An aspartate at the end of a strand stood out in this site on the DUF2187 domain-containing protein from Oenococcus: three consecutive CDR3 residues of the starting nanobody hydrogen-bonded to it through their backbones. All structures and binding outcomes here were computed, and none came from an experiment.

Target sequence: MPLKPNELAEQNSRFRVGDVLLAEPYGGLQHPITGQVERIYEHSLLIEITDNQKDDQITVTEMNHRAVVPMDSVEIIKRGPKPKKTETDDDA

Starting nanobody: EVQLQASGGGLVQAGGSLRLSCAASRSIKLWLELGWYRQAPGKQRELVASIDRDGGTNYPDSVKGRFAISRDNAENTVYLQMNSLKPEDTAVYYCNTRIVNSLDFWGQGTQVTVSS

The predicted pose of the binder on its target:
Amino acid sequence: MPLKPNELAEQNSRFRVGDVLLAEPYGGLQHPITGQVERIYEHSLLIEITDNQKDDQITVTEMNHRAVVPMDSVEIIKRGPKPKKTETDDDA
Amino acid sequence: EVQLQASGGGLVQAGGSLRLSCAASRSIKLWLELGWYRQAPGKQRELVASIDRDGGTNYPDSVKGRFAISRDNAENTVYLQMNSLKPEDTAVYYCNTRIVNSLDFWGQGTQVTVSS
Repeated sequence: MPLKPNELAEQNSRFRVGDVLLAEPYGGLQHPITGQVERIYEHSLLIEITDNQKDDQITVTEMNHRAVVPMDSVEIIKRGPKPKKTETDDDA
Repeated sequence: EVQLQASGGGLVQAGGSLRLSCAASRSIKLWLELGWYRQAPGKQRELVASIDRDGGTNYPDSVKGRFAISRDNAENTVYLQMNSLKPEDTAVYYCNTRIVNSLDFWGQGTQVTVSS
């Protein structure tokens, strides 16, 4: 079956779903945040914000704990699980 | 992936000095806080020094005036200068970072042994 655009971007990206990123402040945020990658686009990432400084808490709540961040403004600080592969090979 | 590599430990006589280094695999410029902790056998890990993003430092009374933490954002490295070392400073020393608020990472330890 053909991949959807975000699935194709994920397959070809240095990022993977589940990666935890450190992102520079943007929008109304005053400080850096961390967030976990939910979707990968061609030049940006949808993340769920997992850590933020207290001064940003109202802003994070208004963003519904979600942000779209540019790929060139982030660093990976934890790797998510490896992309799907055949599970029968890894049952050991 | 974030990695912290501590080095500079060793054996030193009481009254001596050592300088510990903690090299990060990523830019530390945006990281909220970096610190040094130590753990002697049979004791809990304790804070020795911390430095925030703006250069503010914090030390427990047991080392204040003897130890100095610094950070070099250009080299992605944090240092601990330890002077006037005492046998009770003997421990494994670890560097740590708290990147934004609650998420932290730990380096492998480096042994410091101060002989009398």

Numbering is sequential along each chain, without an antibody scheme. The aspartate, target Asp51, was held by binder residues 101 to 103, while CDR1 lay against target Leu22 and Glu75. Each mutant was compared with its parent, the best design up to that point.

## N101E/S102R

This pair was predicted to be advantageous and was carried forward. Both positions kept their backbone bonds to target Asp51. Arg102 replaced serine's hydrogen bond with a salt bridge to that carboxylate and bonded to the target Thr50 backbone. Glu101 traded a bond to the target Asn52 backbone for contact with target Gln53 and Lys54. Charge complementarity probably helped, though neither replacement was tested alone.

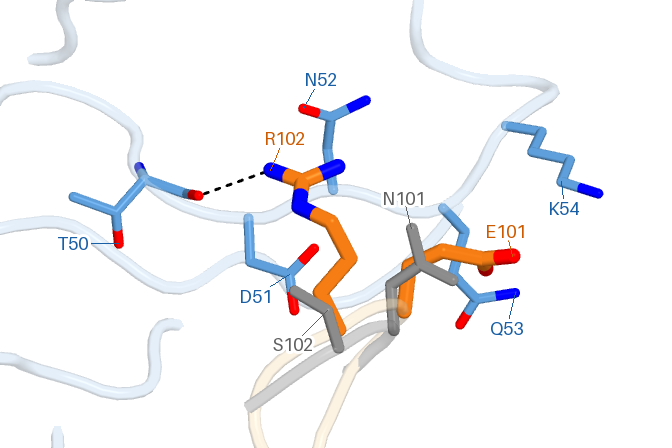
N101E/S102R, with old side chains gray, new ones orange, and target Thr50 through Lys54 blue. Here and below, any dashes link polar atoms that lie close in one sampled model; the description keeps to bonds found in a majority of the models.

## R102K/L103K

Predicted affinity was much lower with R102K/L103K, and no reliable binding arrangement emerged. Lysine kept the charge at 102 but lacked arginine's branched hydrogen-bonding group. At 103 it put charge where leucine had rested on target Thr34 and Ile77. Either could have been responsible.

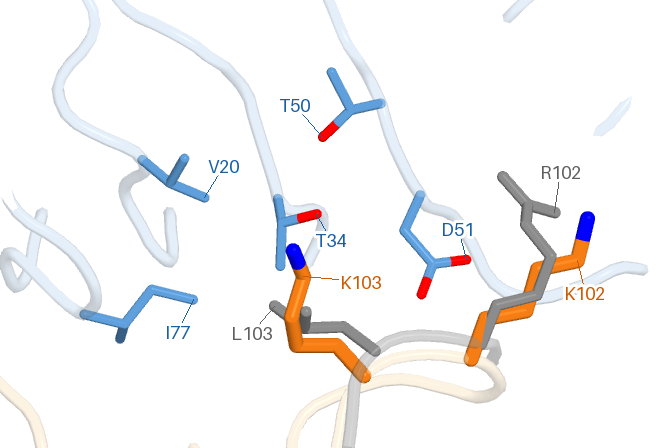
R102K/L103K beside target Thr34, Thr50, Asp51 and Ile77.

## S27L

S27L was predicted to be severely damaging. Binder Ser27 had bonded to target Glu75 through its backbone, whereas the mutant could not be placed with confidence. A nonpolar side chain may have been a poor neighbour for that carboxylate.

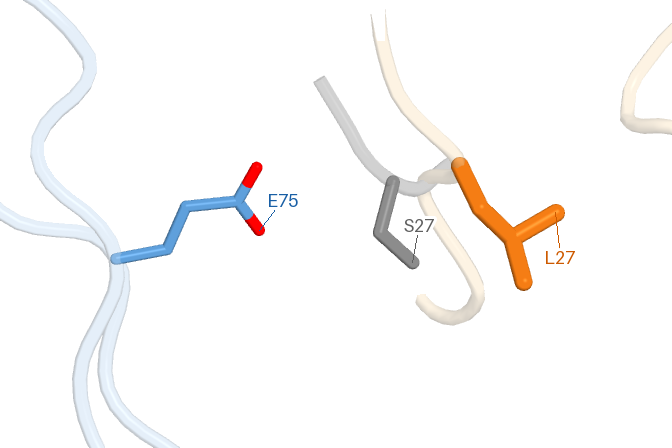
S27L next to target Glu75.

## R53S/E101N

These replacements were predicted to be tolerated, with no clear change, and the parent stayed. Ser53 lost arginine's contacts with target Pro32 and Gln53. Meanwhile, Asn101 recovered its bond to the target Asn52 backbone, and binder Val100 again touched target Pro32, so losses and gains may have cancelled.

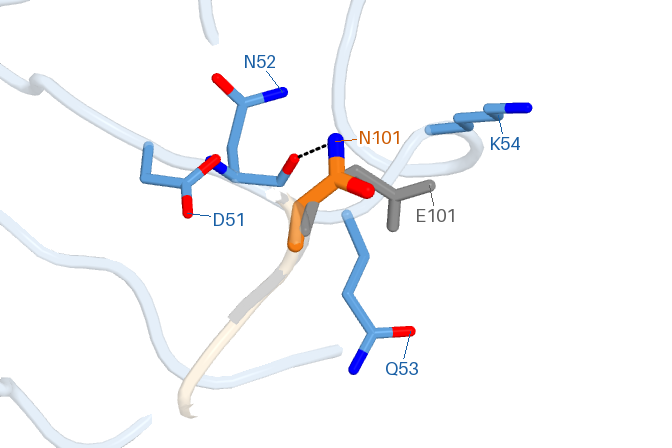
E101N with target Asp51 through Lys54.

## V100P

Proline at 100 gave far lower predicted affinity and an uncertain binding mode. Valine had nestled among target Ile33, Thr34, Asp51 and Asn52. Proline's ring probably altered that fit or bent the adjoining backbone that held Asp51.

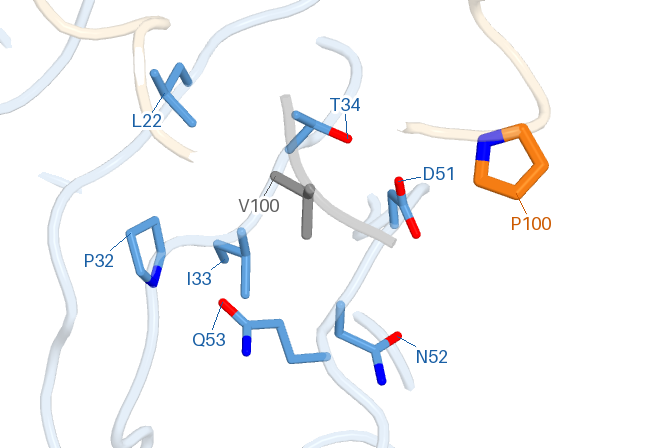
V100P laid onto the parent's pose, near target Ile33, Thr34, Asp51 and Asn52.

## L103I/F105M

L103I/F105M was predicted to be highly damaging. Binder Leu103 had contacted target Thr34 and Ile77, while Phe105 only grazed Ile77. The mutant yielded no dependable complex. Both side chains remained hydrophobic, suggesting that shape mattered at one or both positions.

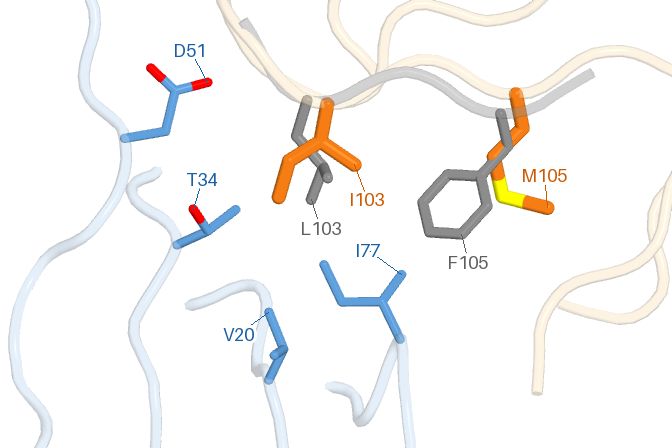
L103I/F105M near target Val20, Thr34, Asp51 and Ile77.

## L32I/V100F

Predicted affinity was lower for L32I/V100F, and its placement was unresolved. Binder Leu32 had merely brushed target Gln53, whereas Val100 sat centrally. Crowding by the phenyl ring was plausible, but its effect could not be separated from that of Ile32.

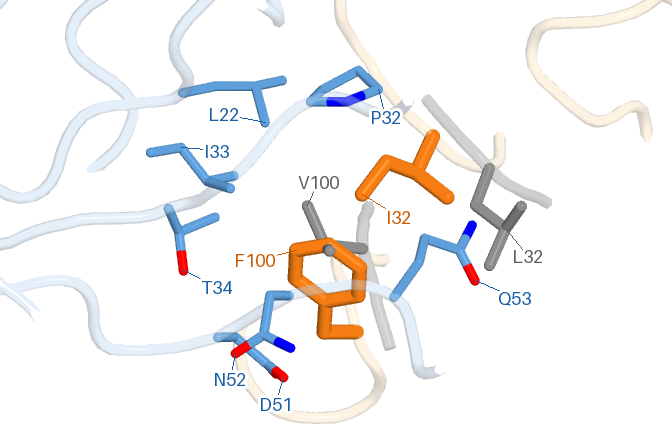
L32I/V100F with target Ile33, Thr34, Asp51 and Gln53.

## D104E

D104E was predicted to be advantageous and joined the parent. Neither acid at this CDR3 position made a lasting target contact, but binder Arg26 gained a salt bridge to target Glu75. The benefit may have been indirect, by a route the contacts did not reveal.

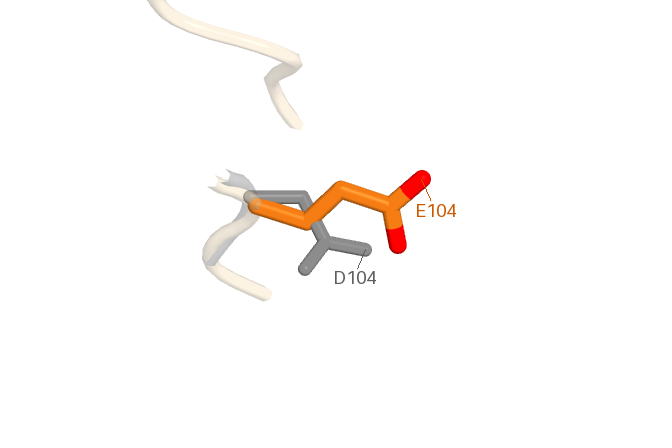
D104E, with no target residue close enough to draw.

## S27L/E101N

This combination was predicted to be damaging. Leu27 exchanged a backbone bond to target Glu75 for packing against target Leu22, Val74 and Glu75, while Asn101 lost contact with target Gln53 and Lys54. Binder Ser25 and Phe105 gained contacts, but Arg26 and Arg53 lost polar bonds, including the salt bridge to target Glu75. The gains apparently failed to compensate.

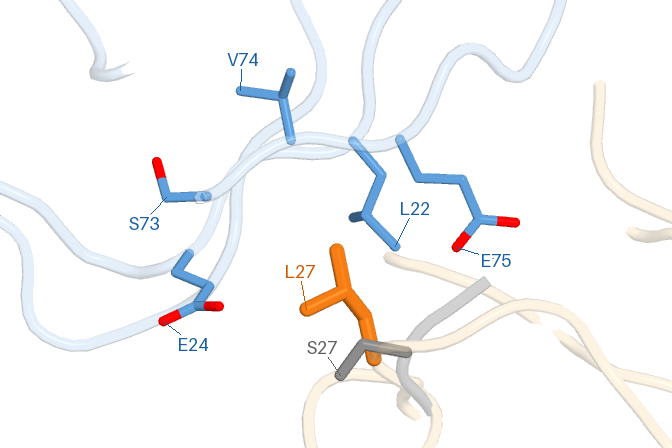
S27L near target Leu22, Val74 and Glu75, with the parent laid onto the new pose.

## W31Y/L103Y

With the two tyrosines, predicted affinity was lower. Tyr31 met target Leu22 more fully than tryptophan had, and Tyr103 added target Val20 and Thr34 to its contacts while keeping the backbone bond to Asp51. Binder Glu101 lost its contact with target Gln53, but overall the contacts did not explain the decline.

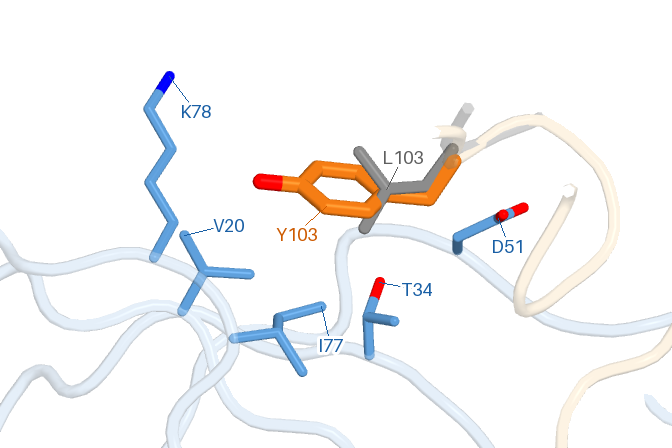
L103Y among target Val20, Thr34, Asp51 and Ile77.

## R53N/I99P

R53N/I99P was predicted to be damaging. Asn53 still bonded to target Gln53 but left Pro32, while Pro99 stayed on target Leu22 and added a backbone bond to Gln53. The nanobody shifted, gaining some contacts but losing those from Val2 to target Ile77, Arg26 to target Ile76 and Ser27 to target Glu75. Loosening this strand may have been the cost.

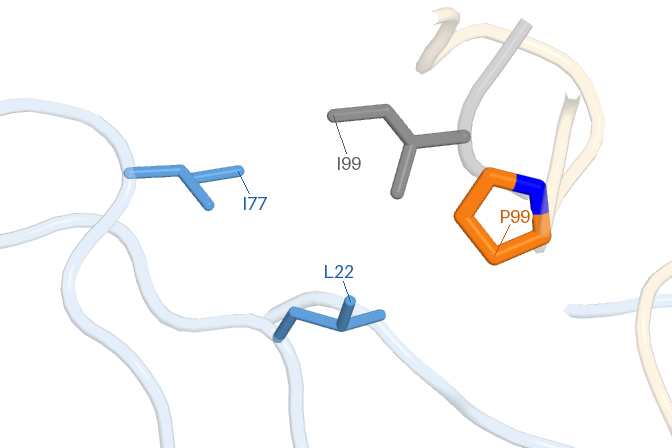
I99P beside target Leu22 and Ile77.

## R26K/S27H

Predicted affinity was higher with R26K/S27H, which became the parent. Lys26 gave up the salt bridge to target Glu75 but still bonded to the target Ile76 backbone. His27 kept the backbone bond to Glu75 and added packing and a side-chain hydrogen bond. Its polar ring plausibly suited the carboxylate, although the two replacements were not separated.

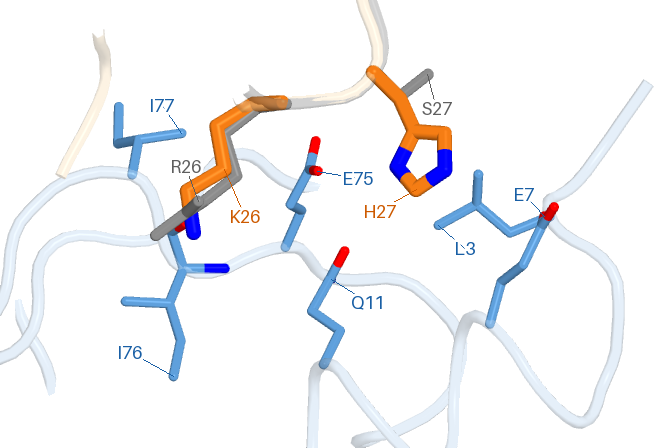
R26K/S27H near target Glu75, Ile76 and Ile77, with the parent laid onto the new pose.

## H27L/W31Y

This mutant had much lower predicted affinity. Leu27 still touched target Glu75 but made neither of histidine's hydrogen bonds, and binder Lys26 lost its bond to target Ile76. Closer contact between binder Tyr31 and target Leu22 apparently could not offset these losses.

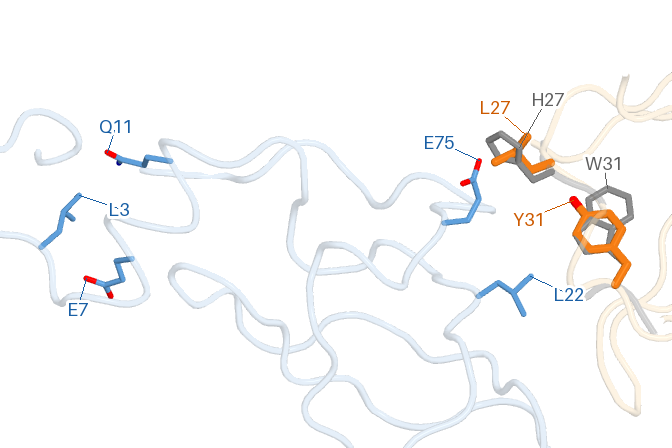
H27L/W31Y with target Leu22 and Glu75.

## H27I/L103R

H27I/L103R was predicted to be strongly damaging and left no trustworthy pose. Isoleucine could not supply histidine's side-chain bond to target Glu75. Arg103 introduced charge near target Asp51, but also near the nonpolar Val20 and Ile77, which may have disfavored it.

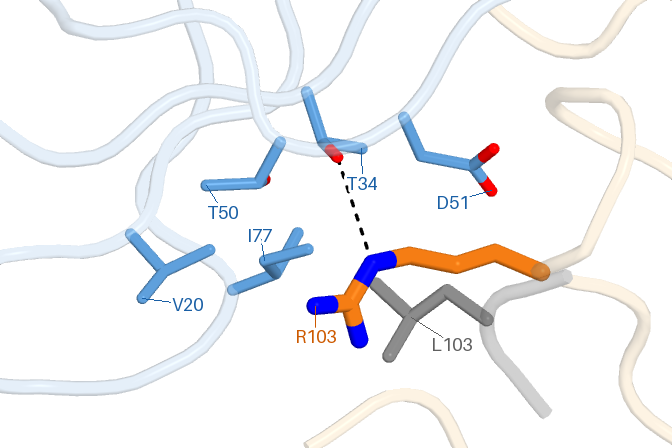
L103R near target Val20, Thr34, Asp51 and Ile77.

## R53A

Alanine at binder position 53 gave far lower predicted affinity, with no well-defined complex. Arginine had leaned on target Pro32, yet losing that contact had been tolerated in R53S/E101N. The contact alone therefore did not explain the drop, and the different background or alanine's lack of polarity may have mattered.

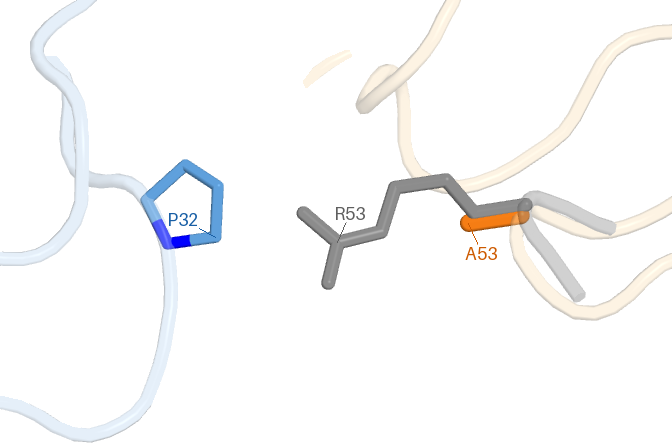
R53A laid onto the parent's pose, beside target Pro32.

## V100T/E101K

V100T/E101K was predicted to be very damaging, and the mutant could not be reliably positioned. Threonine put a hydroxyl where valine had met target Ile33, and Lys101 reversed the charge beside target Lys54. Burial of a polar group, repulsion or both could have contributed.

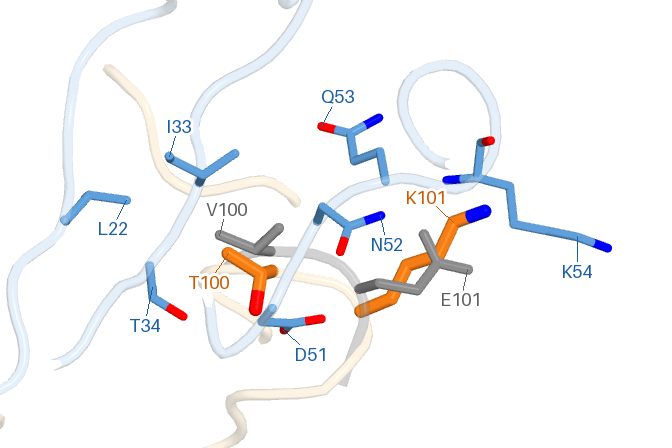
V100T/E101K laid onto the parent's pose, near target Ile33, Asp51 and Lys54.

## What the predictions favored

The best design carried R26K/S27H/N101E/S102R/D104E. Its predicted affinity was far higher than that of the starting nanobody, and its interface was modelled with moderate confidence.

Final nanobody: EVQLQASGGGLVQAGGSLRLSCAASKHIKLWLELGWYRQAPGKQRELVASIDRDGGTNYPDSVKGRFAISRDNAENTVYLQMNSLKPEDTAVYYCNTRIVERLEFWGQGTQVTVSS

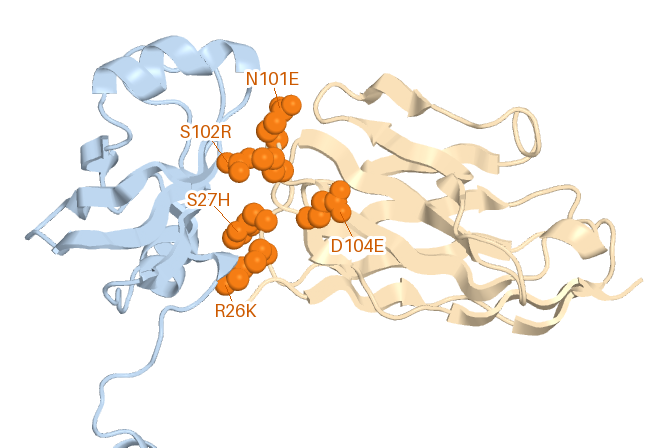
The final complex, with the target pale blue, the binder pale orange and the replaced side chains as orange spheres.

The predictions favored polar grips on two target acids. Asp51 was held by the backbone of binder residues 101 to 103 and by Arg102, with Glu101 beside target Lys54. Glu75 was best served by a hydrogen-bonding histidine at binder position 27, paired with Lys26. Around these grips, the binder did best with compact, nonpolar Val100, aliphatic Ile99 and Leu103, Arg53 in CDR2, and Glu104 just outside the interface.

The predictions argued against proline at 100, alanine at 53 and leucine at 27. With less certainty, since they came in pairs, they also disfavored isoleucine at 27, proline at 99, aromatic or polar residues at 100, lysine at 101 or 102, and charged, aromatic or beta-branched residues at 103.